Student: The target is an epoxide hydrolase from Nocardioides: MVSPADTATEVAPLDVVQRFWIALQTGDTAGAVALLDEDVVWRNTGLPTLRGRRVGAVLEGLDARGVAVEVVMRHIATAGDVVLTDRVDTIRTGPLATSFPVQGTFRVRRGRIVLWEDHFTWGSVGLATAGAVGGALAGLVGGVSGAARRLRPGR

The starting design is a 94-residue minibinder: MVFVFNGKKLRVIDADKEFGEFLEKNGIERIELEEELDPRKARYKAVDANGKTVATMIVFFQPANDLPNILYAMAKIEFDGKEYRYFLKLEVED

Predicted complex (target, then binder):
């Protein structure tokens, strides 16, 4: 693993962003947080901007509450130190899973993410969440839920 | 080092340096596909020069449509009662 102290050699911005998403999807939240700059800015549509250490704290808090993410990376492209992603994010907690499209912009400097800006519509999230509740109820009635809820690698 | 996934040979073109050190230290010469578990995961055997299984691993792959010849992955290796995780960057051969 390349530590922040060892990033004097330039690391491709796309590699950093992909490493970040793999870490989050595989339950290595500490590894993902290590890729965030100390002054990182995290923007989400319709939410207050989070900055600095609070970004990592939120990710760690979600991890501690058993919230997991899966990402389908439909498109990924770079322009200099900017990485553009077109994703479908699936958020899982217990028997609930909700999927929605997200368009995200990352800026990477010296191997660290300095900007993480996600755009999505809250209408999409609302529809996906309603579907997730219905699916979870059907799964419980059918007796098929359980193992699928463990998408994060164990500690 | 080459991983087979979805019928394609994937050559490691970059990795955590500890991955290469692990392979060399344990005499691992080849990675053999054991089972594809789902569209993004597969299980492998790491074998030595004699064909003996030294370790097993599960690899999680993250493809991207715009990078048809490049896959990013994490290899989770079970060895000697411990779990090791290494980031990999792979390129499709051929």
């Amino acid at each position: 693993m390349v530590s922040p102290a060892d990033t004097a050699t330039e690391v491709a911005p796309l590699d950093v962003v992909q490493r970040f998403w793999i870490a989050l999807q595989t339950g290595d939240t500490a590894g993902a947080v290590a890729l965030l700059d100390e002054d990182v800015v995290w923007r989400n549509t319709g939410l207050p901007t989070l900055r600095g250490r609070r970004v990592g704290a939120v990710l760690e808090g979600l991890d501690a509450r058993g919230v997991a993410v899966e990402v389908v990376m439909r498109h990924i492209a770079t322009a200099g130190d900017v990485v553009l992603t077109d994703r479908v994010d699936t958020i899982r907690t217990g028997p609930l899973a909700t999927s929605f499209p997200v368009q995200g912009t990352f800026r990477v400097r010296r191997g660290r993410i300095v900007l993480w800006e996600d755009h999505f519509t809250w209408g999409s999230v609302g529809l996906a969440t309603a579907g997730a509740v219905g699916g979870a109820l059907a799964g419980l009635v059918g007796g098929v839920s359980g193992a699928a809820r463990r998408l994060r690698p164990g500690r | 080092m080459v991983f087979v996934f979805n019928g394609k040979k994937l050559r490691v073109i970059d990795a955590d340096k500890e991955f290469g050190e692990f392979l060399e230290k344990n005499g691992i010469e080849r990675i053999e596909l054991e089972e594809e578990l789902d569209p993004r995961k597969a299980r492998y055997k790491a074998v030595d020069a004699n064909g003996k299984t030294v370790a097993t691993m599960i690899v999680f792959f993250q493809p991207a449509n715009d990078l048809p010849n490049i896959l990013y992955a994490m290899a989770k290796i079970e060895f000697d009662g411990k779990e090791y995780r290494y980031f990999l960057k792979l390129e499709v051969e051929d």

Where do they meet?

Tutor: On a helical stretch of the target, including Asp15, Gln18, Arg19, Ile22, Gln25 and Thr26, and a strand running from Val71 to Ile76. The binder lays its sheet against the helix and a loop along the strand. All structures and binding outcomes here are predictions from modeled complexes, not measurements. Each variant is compared with the parent, the best design so far.

Student: What is the expected effect of F87D on binding?

Tutor: Essentially none. Binder Phe87 rests against target Arg19 and Ile22. Aspartate keeps only the Arg19 contact, and binder Lys89 fits less closely against target Asp15. Binder Phe60 now reaches Ile22, which may compensate.

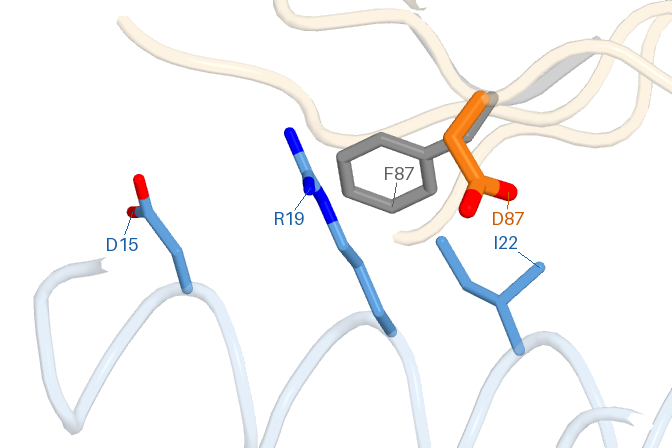
F87D beside target Asp15, Arg19 and Ile22, with the old side chain gray, the new one orange and target residues blue. Each close-up shows one of several predicted models, with close polar atoms joined by dashes; the text goes by what most predictions agree on, which may be fewer bonds.

Student: Is the A73G variant's binding stronger or weaker?

Tutor: Neither; it is predicted to be about equal. This binder strand position only grazes target Ile22, with or without its methyl group.

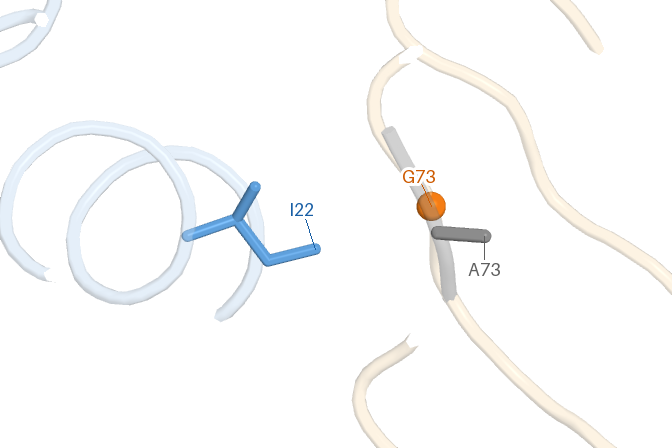
A73G near target Ile22.

Student: Would D66E strengthen the binder's grip?

Tutor: No, predicted binding stays roughly where it was. Binder Asp66, in the loop, lies against target His75 and hydrogen-bonds to it and to the Ile76 backbone. The longer glutamate trades all that for contact with Ile76, at no apparent net cost.

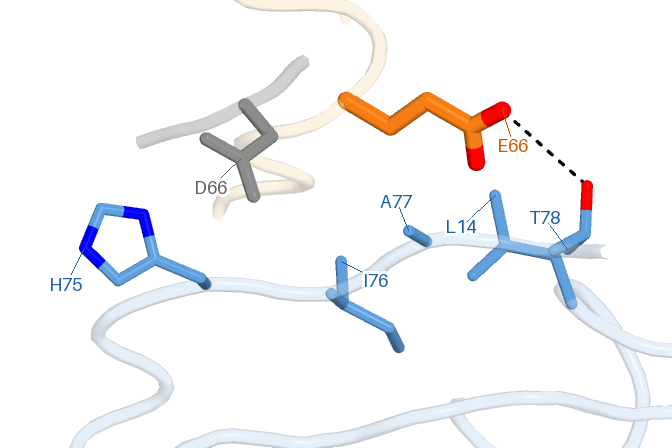
D66E with target His75, Ile76 and nearby residues.

Student: How would you characterize the effect of K89T?

Tutor: Unfavorable: predicted binding suffers. Binder Lys89 reaches from its strand to form a salt bridge with target Asp15. Threonine, short and uncharged, makes no lasting contact, and binder Arg85 also loses its hydrogen bond to the target's Thr26 backbone. The missing charge pair is the likeliest cause.

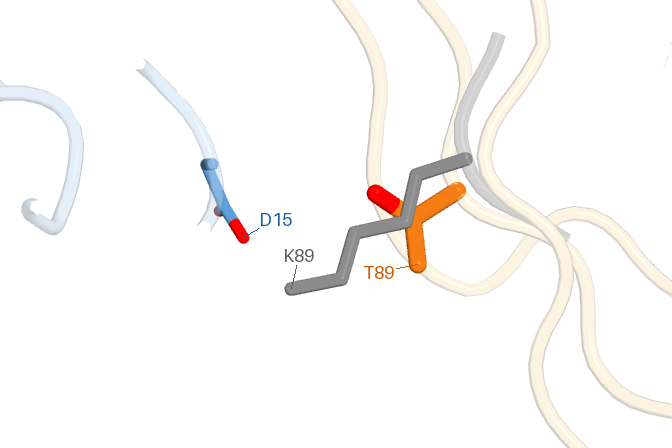
K89T opposite target Asp15.

Student: Does R85Q improve affinity?

Tutor: No, computed affinity is steady. Glutamine at this binder strand position gives up arginine's bond to the target's Thr26 backbone and just brushes Thr26 and Asp28. That bond seems dispensable, which supports blaming the salt bridge in K89T.

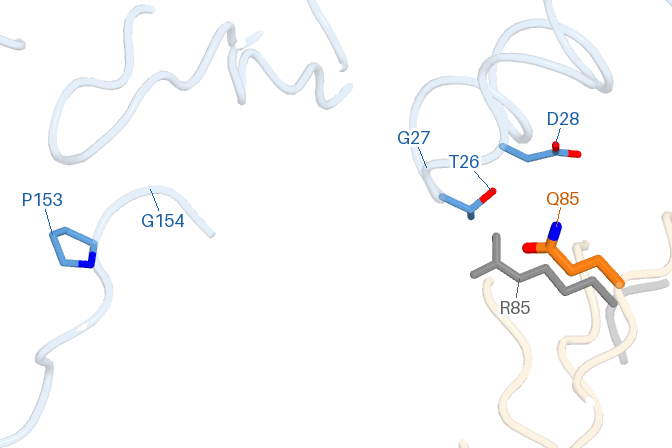
R85Q near target Thr26, Gly27 and Asp28.

Student: What should F87I do to binding?

Tutor: It is expected to diminish binding sharply. Isoleucine keeps the contact with target Arg19 but loses Ile22, and binder Lys89 loosens against target Asp15. Aspartate had those same losses without the penalty, so they don't explain the drop. Phe60 doesn't pick up Ile22 this time, and perhaps a branched side chain fits poorly here, but both explanations are tentative.

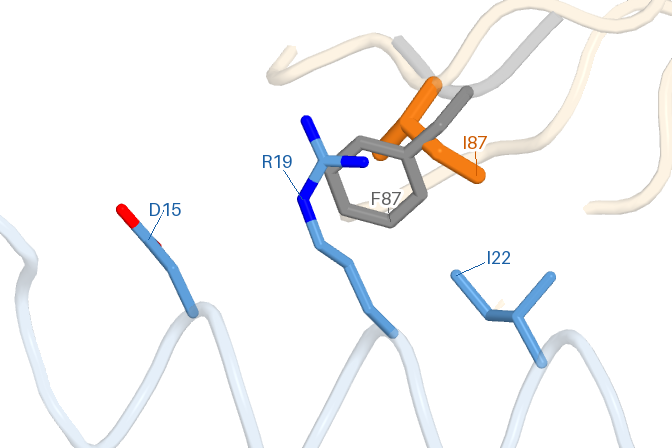
F87I with target Asp15, Arg19 and Ile22.

Student: Stronger or weaker with E18F?

Tutor: About equal, by prediction. Position 18 is in the binder's first helix, where neither glutamate nor phenylalanine keeps in contact with the target.

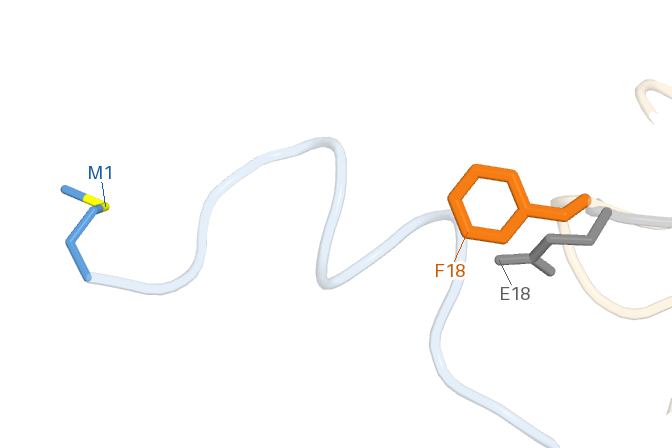
E18F with target Met1.

Student: Would L67M tighten the hold on the target?

Tutor: No, the modeled hold hardly changes. Leu67 in the binder loop nestles against target Leu14 and Ile76. Methionine, also hydrophobic, keeps Leu14 and lets Ile76 go.

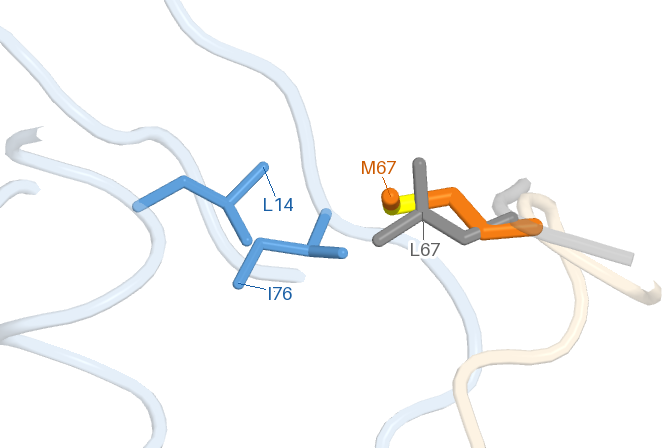
L67M beside target Leu14 and Ile76.

Student: How does N65E affect binding?

Tutor: Favorably: predicted binding improves. Asn65 in the binder loop leans on target Arg74 and hydrogen-bonds to its backbone. Glutamate stays against Arg74, and the loop's own backbone now bonds to the backbone of target Met73 and Arg74. Binder Phe60 also gains contact with target Ile22. Better main-chain pairing, with a negative charge beside an arginine, plausibly accounts for the gain. This variant becomes the parent.

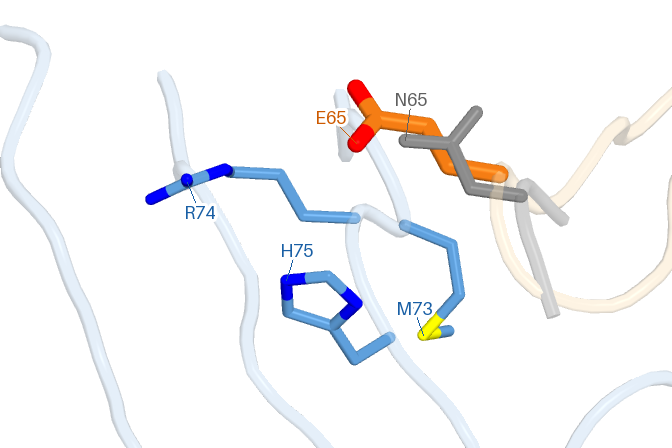
N65E along target Met73, Arg74 and His75.

Student: Does affinity improve with D16K?

Tutor: No, predicted affinity drops. Asp16, in another binder loop, forms a salt bridge with target Arg19. Lysine offers a like charge instead and finds no stable partner.

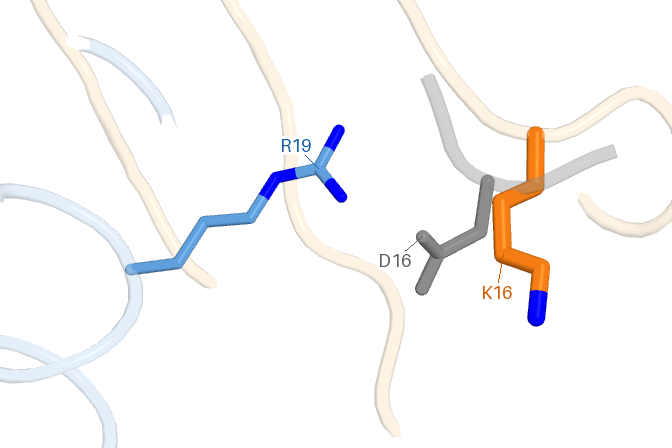
D16K opposite target Arg19.

Student: And what is the expected effect of D16A?

Tutor: It too is expected to diminish binding. Alanine loses the bridge to target Arg19 without adding a positive charge, so the missing attraction, rather than repulsion alone, probably explains both results.

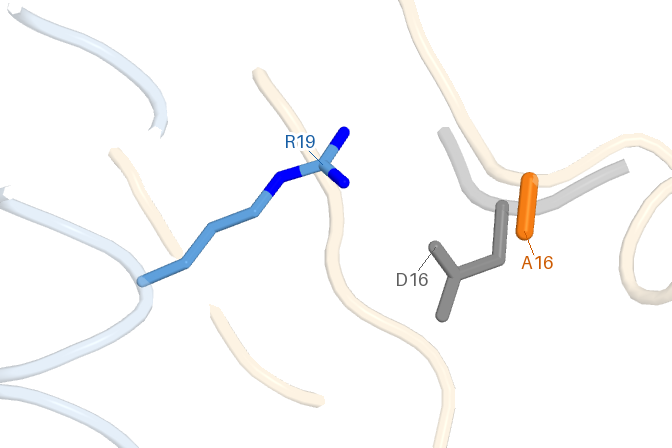
D16A opposite target Arg19.

Student: Does Y72T bind more strongly or more weakly?

Tutor: Neither, in the predictions. Tyr72 on the binder's sheet covers target Leu14, Asp15 and Gln18 and hydrogen-bonds to Asp15. The smaller threonine touches Gln18 and Ile22 instead. Meanwhile binder Gln62 gains a backbone hydrogen bond with target Gln18, and binder Asp14 no longer sits close to the like-charged target Asp15. These shifts may offset the lost ring.

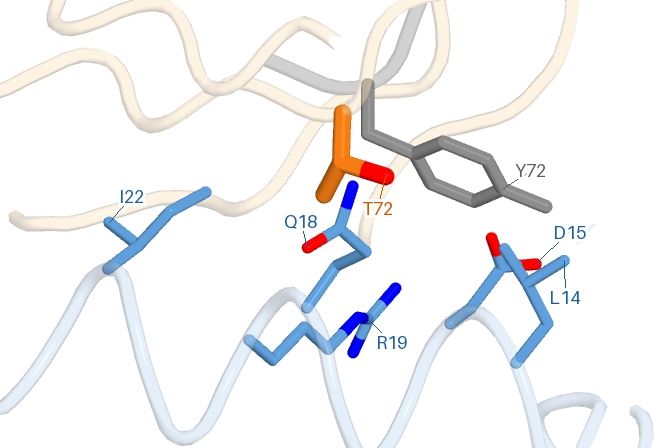
Y72T facing target Leu14, Asp15, Gln18, Arg19 and Ile22.

Student: Would R40Q strengthen the grip?

Tutor: No, predicted binding stays about level. From a binder loop, Arg40 hydrogen-bonds to target Gln25 and the Val71 backbone. Glutamine only skims Val71, and binder Glu65 loses its backbone bond to target Met73. Those bonds appear not to be essential.

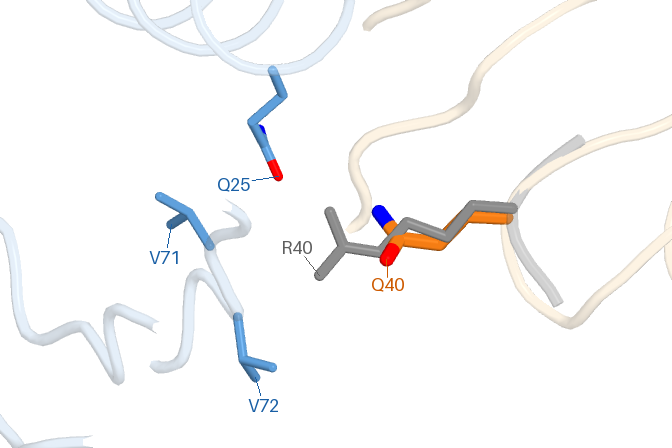
R40Q near target Gln25, Val71 and Val72.

Student: How would you describe the effect of Q62M?

Tutor: Unfavorable: modeled binding suffers. In the parent, Gln62 on the binder's sheet touches target Ile22 and hydrogen-bonds to Gln25 and the Val71 backbone. Methionine lies against target Gln18, Trp21 and Ile22 but makes no hydrogen bonds, and binder Arg85 loses one to target Thr26. Extra nonpolar contact seems a poor substitute for polar pairing here.

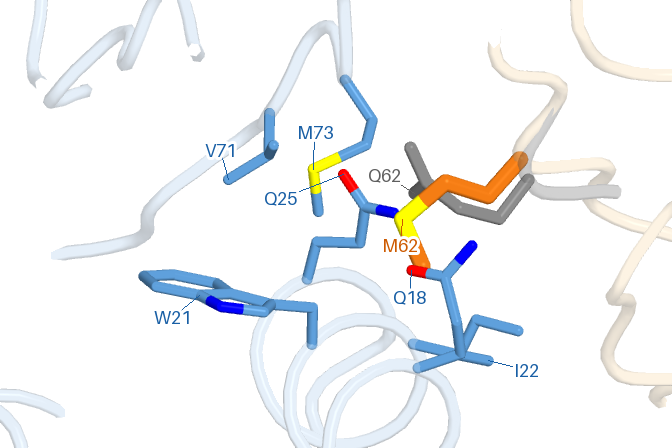
Q62M among target Gln18, Trp21, Ile22, Gln25 and Val71.

Student: Does D66N improve affinity for the target?

Tutor: Yes, predicted affinity improves. Like aspartate, asparagine at this binder position rests against target His75 and bonds to the Ile76 backbone. It gives up the hydrogen bond to His75 but adds a backbone-to-backbone bond with target Arg74. A neutral residue of the same size may let the loop settle along the strand, as the longer, charged glutamate did not in the starting design. This is the new parent, with N65E retained.

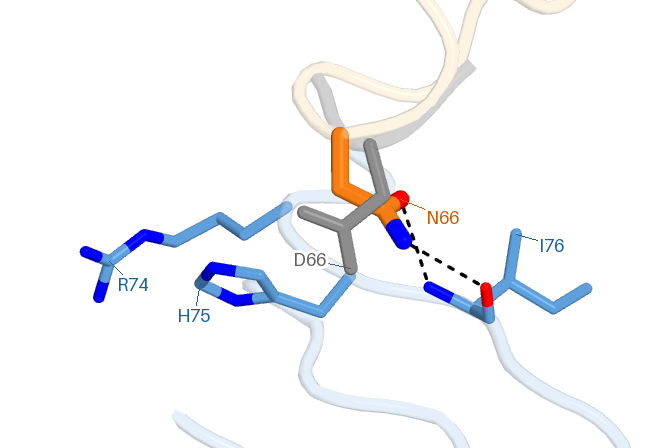
D66N along target Arg74, His75 and Ile76.

Student: What effect is expected from L67V?

Tutor: Little or none. In this parent, binder Leu67 contacts target Ile76, which the shorter valine scarcely reaches. As with methionine, a close fit there seems optional.

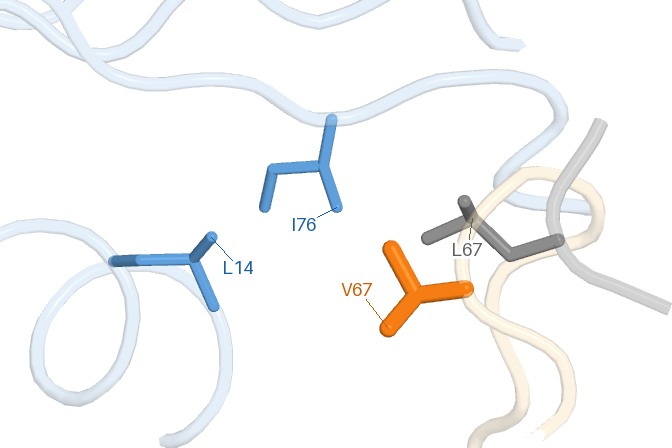
L67V near target Leu14 and Ile76.

Student: Is binding stronger or weaker with Q62H?

Tutor: About equal, as computed. Histidine preserves binder Gln62's contact with target Ile22 and its hydrogen bond to Gln25. It also bonds to target Gln18 and touches Val71, while binder Phe60 slips off Ile22. Set beside methionine, this suggests that hydrogen bonding is what position 62 needs.

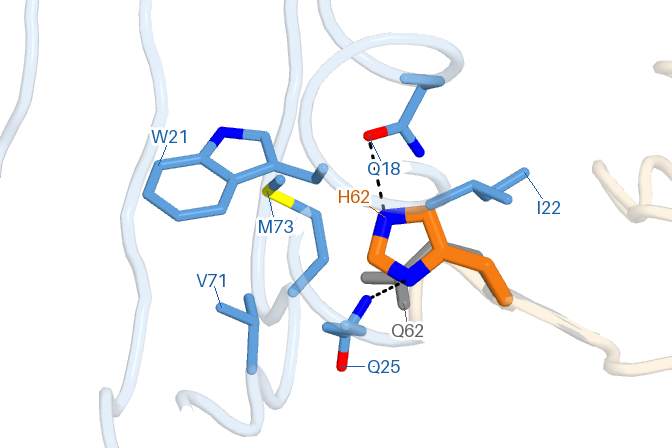
Q62H among target Gln18, Ile22, Gln25 and Val71.

Student: Would A64L give a firmer grip?

Tutor: No, the predicted grip is much the same. Ala64 in the binder loop touches target Met73, and leucine extends to Ile76 too. Binder Gln62 and Phe87 gain contacts with target Met73 and Gln18, respectively. However, binder Glu65 loses a salt bridge it makes with target Arg74 in this parent, and binder Lys89 eases away from target Asp15. Gains and losses may cancel.

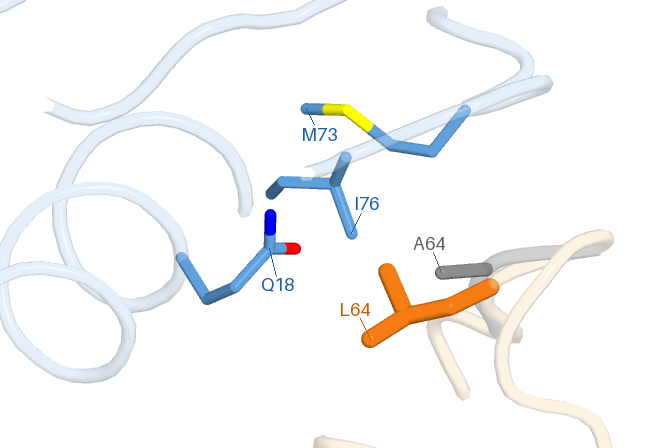
A64L with target Gln18, Met73 and Ile76.

Student: Which design is best overall?

Tutor: The one carrying N65E and D66N, which has a confidently modeled interface and is predicted to bind far better than the start: MVFVFNGKKLRVIDADKEFGEFLEKNGIERIELEEELDPRKARYKAVDANGKTVATMIVFFQPAENLPNILYAMAKIEFDGKEYRYFLKLEVED

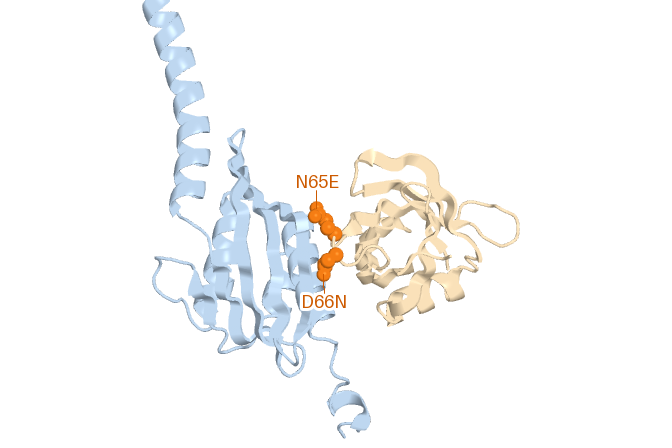
The whole final complex, with the target pale blue, the binder pale orange and the side chains changed from the start as orange spheres.

Student: So what does this target want from a binder?

Tutor: The predictions favor a loop that pairs its backbone with the target strand from Met73 to Ile76, with glutamate at binder position 65 beside target Arg74 and asparagine at 66 against target His75. At the helix they favor opposite charges: binder Asp16 for target Arg19 and binder Lys89 for target Asp15. Binder position 62 does best with a hydrogen-bonding side chain, glutamine or histidine, facing target Gln25.

Binder Phe60, Met74 and Phe87 cover target Ile22, though 60 and 74 are untested and 87 tolerates aspartate. Binder positions 18, 40, 64, 67, 72, 73 and 85 accept the substitutions tried, without predicted gain. The predictions argue against breaking either salt bridge to the helix, against methionine at 62, and most strongly against isoleucine at 87.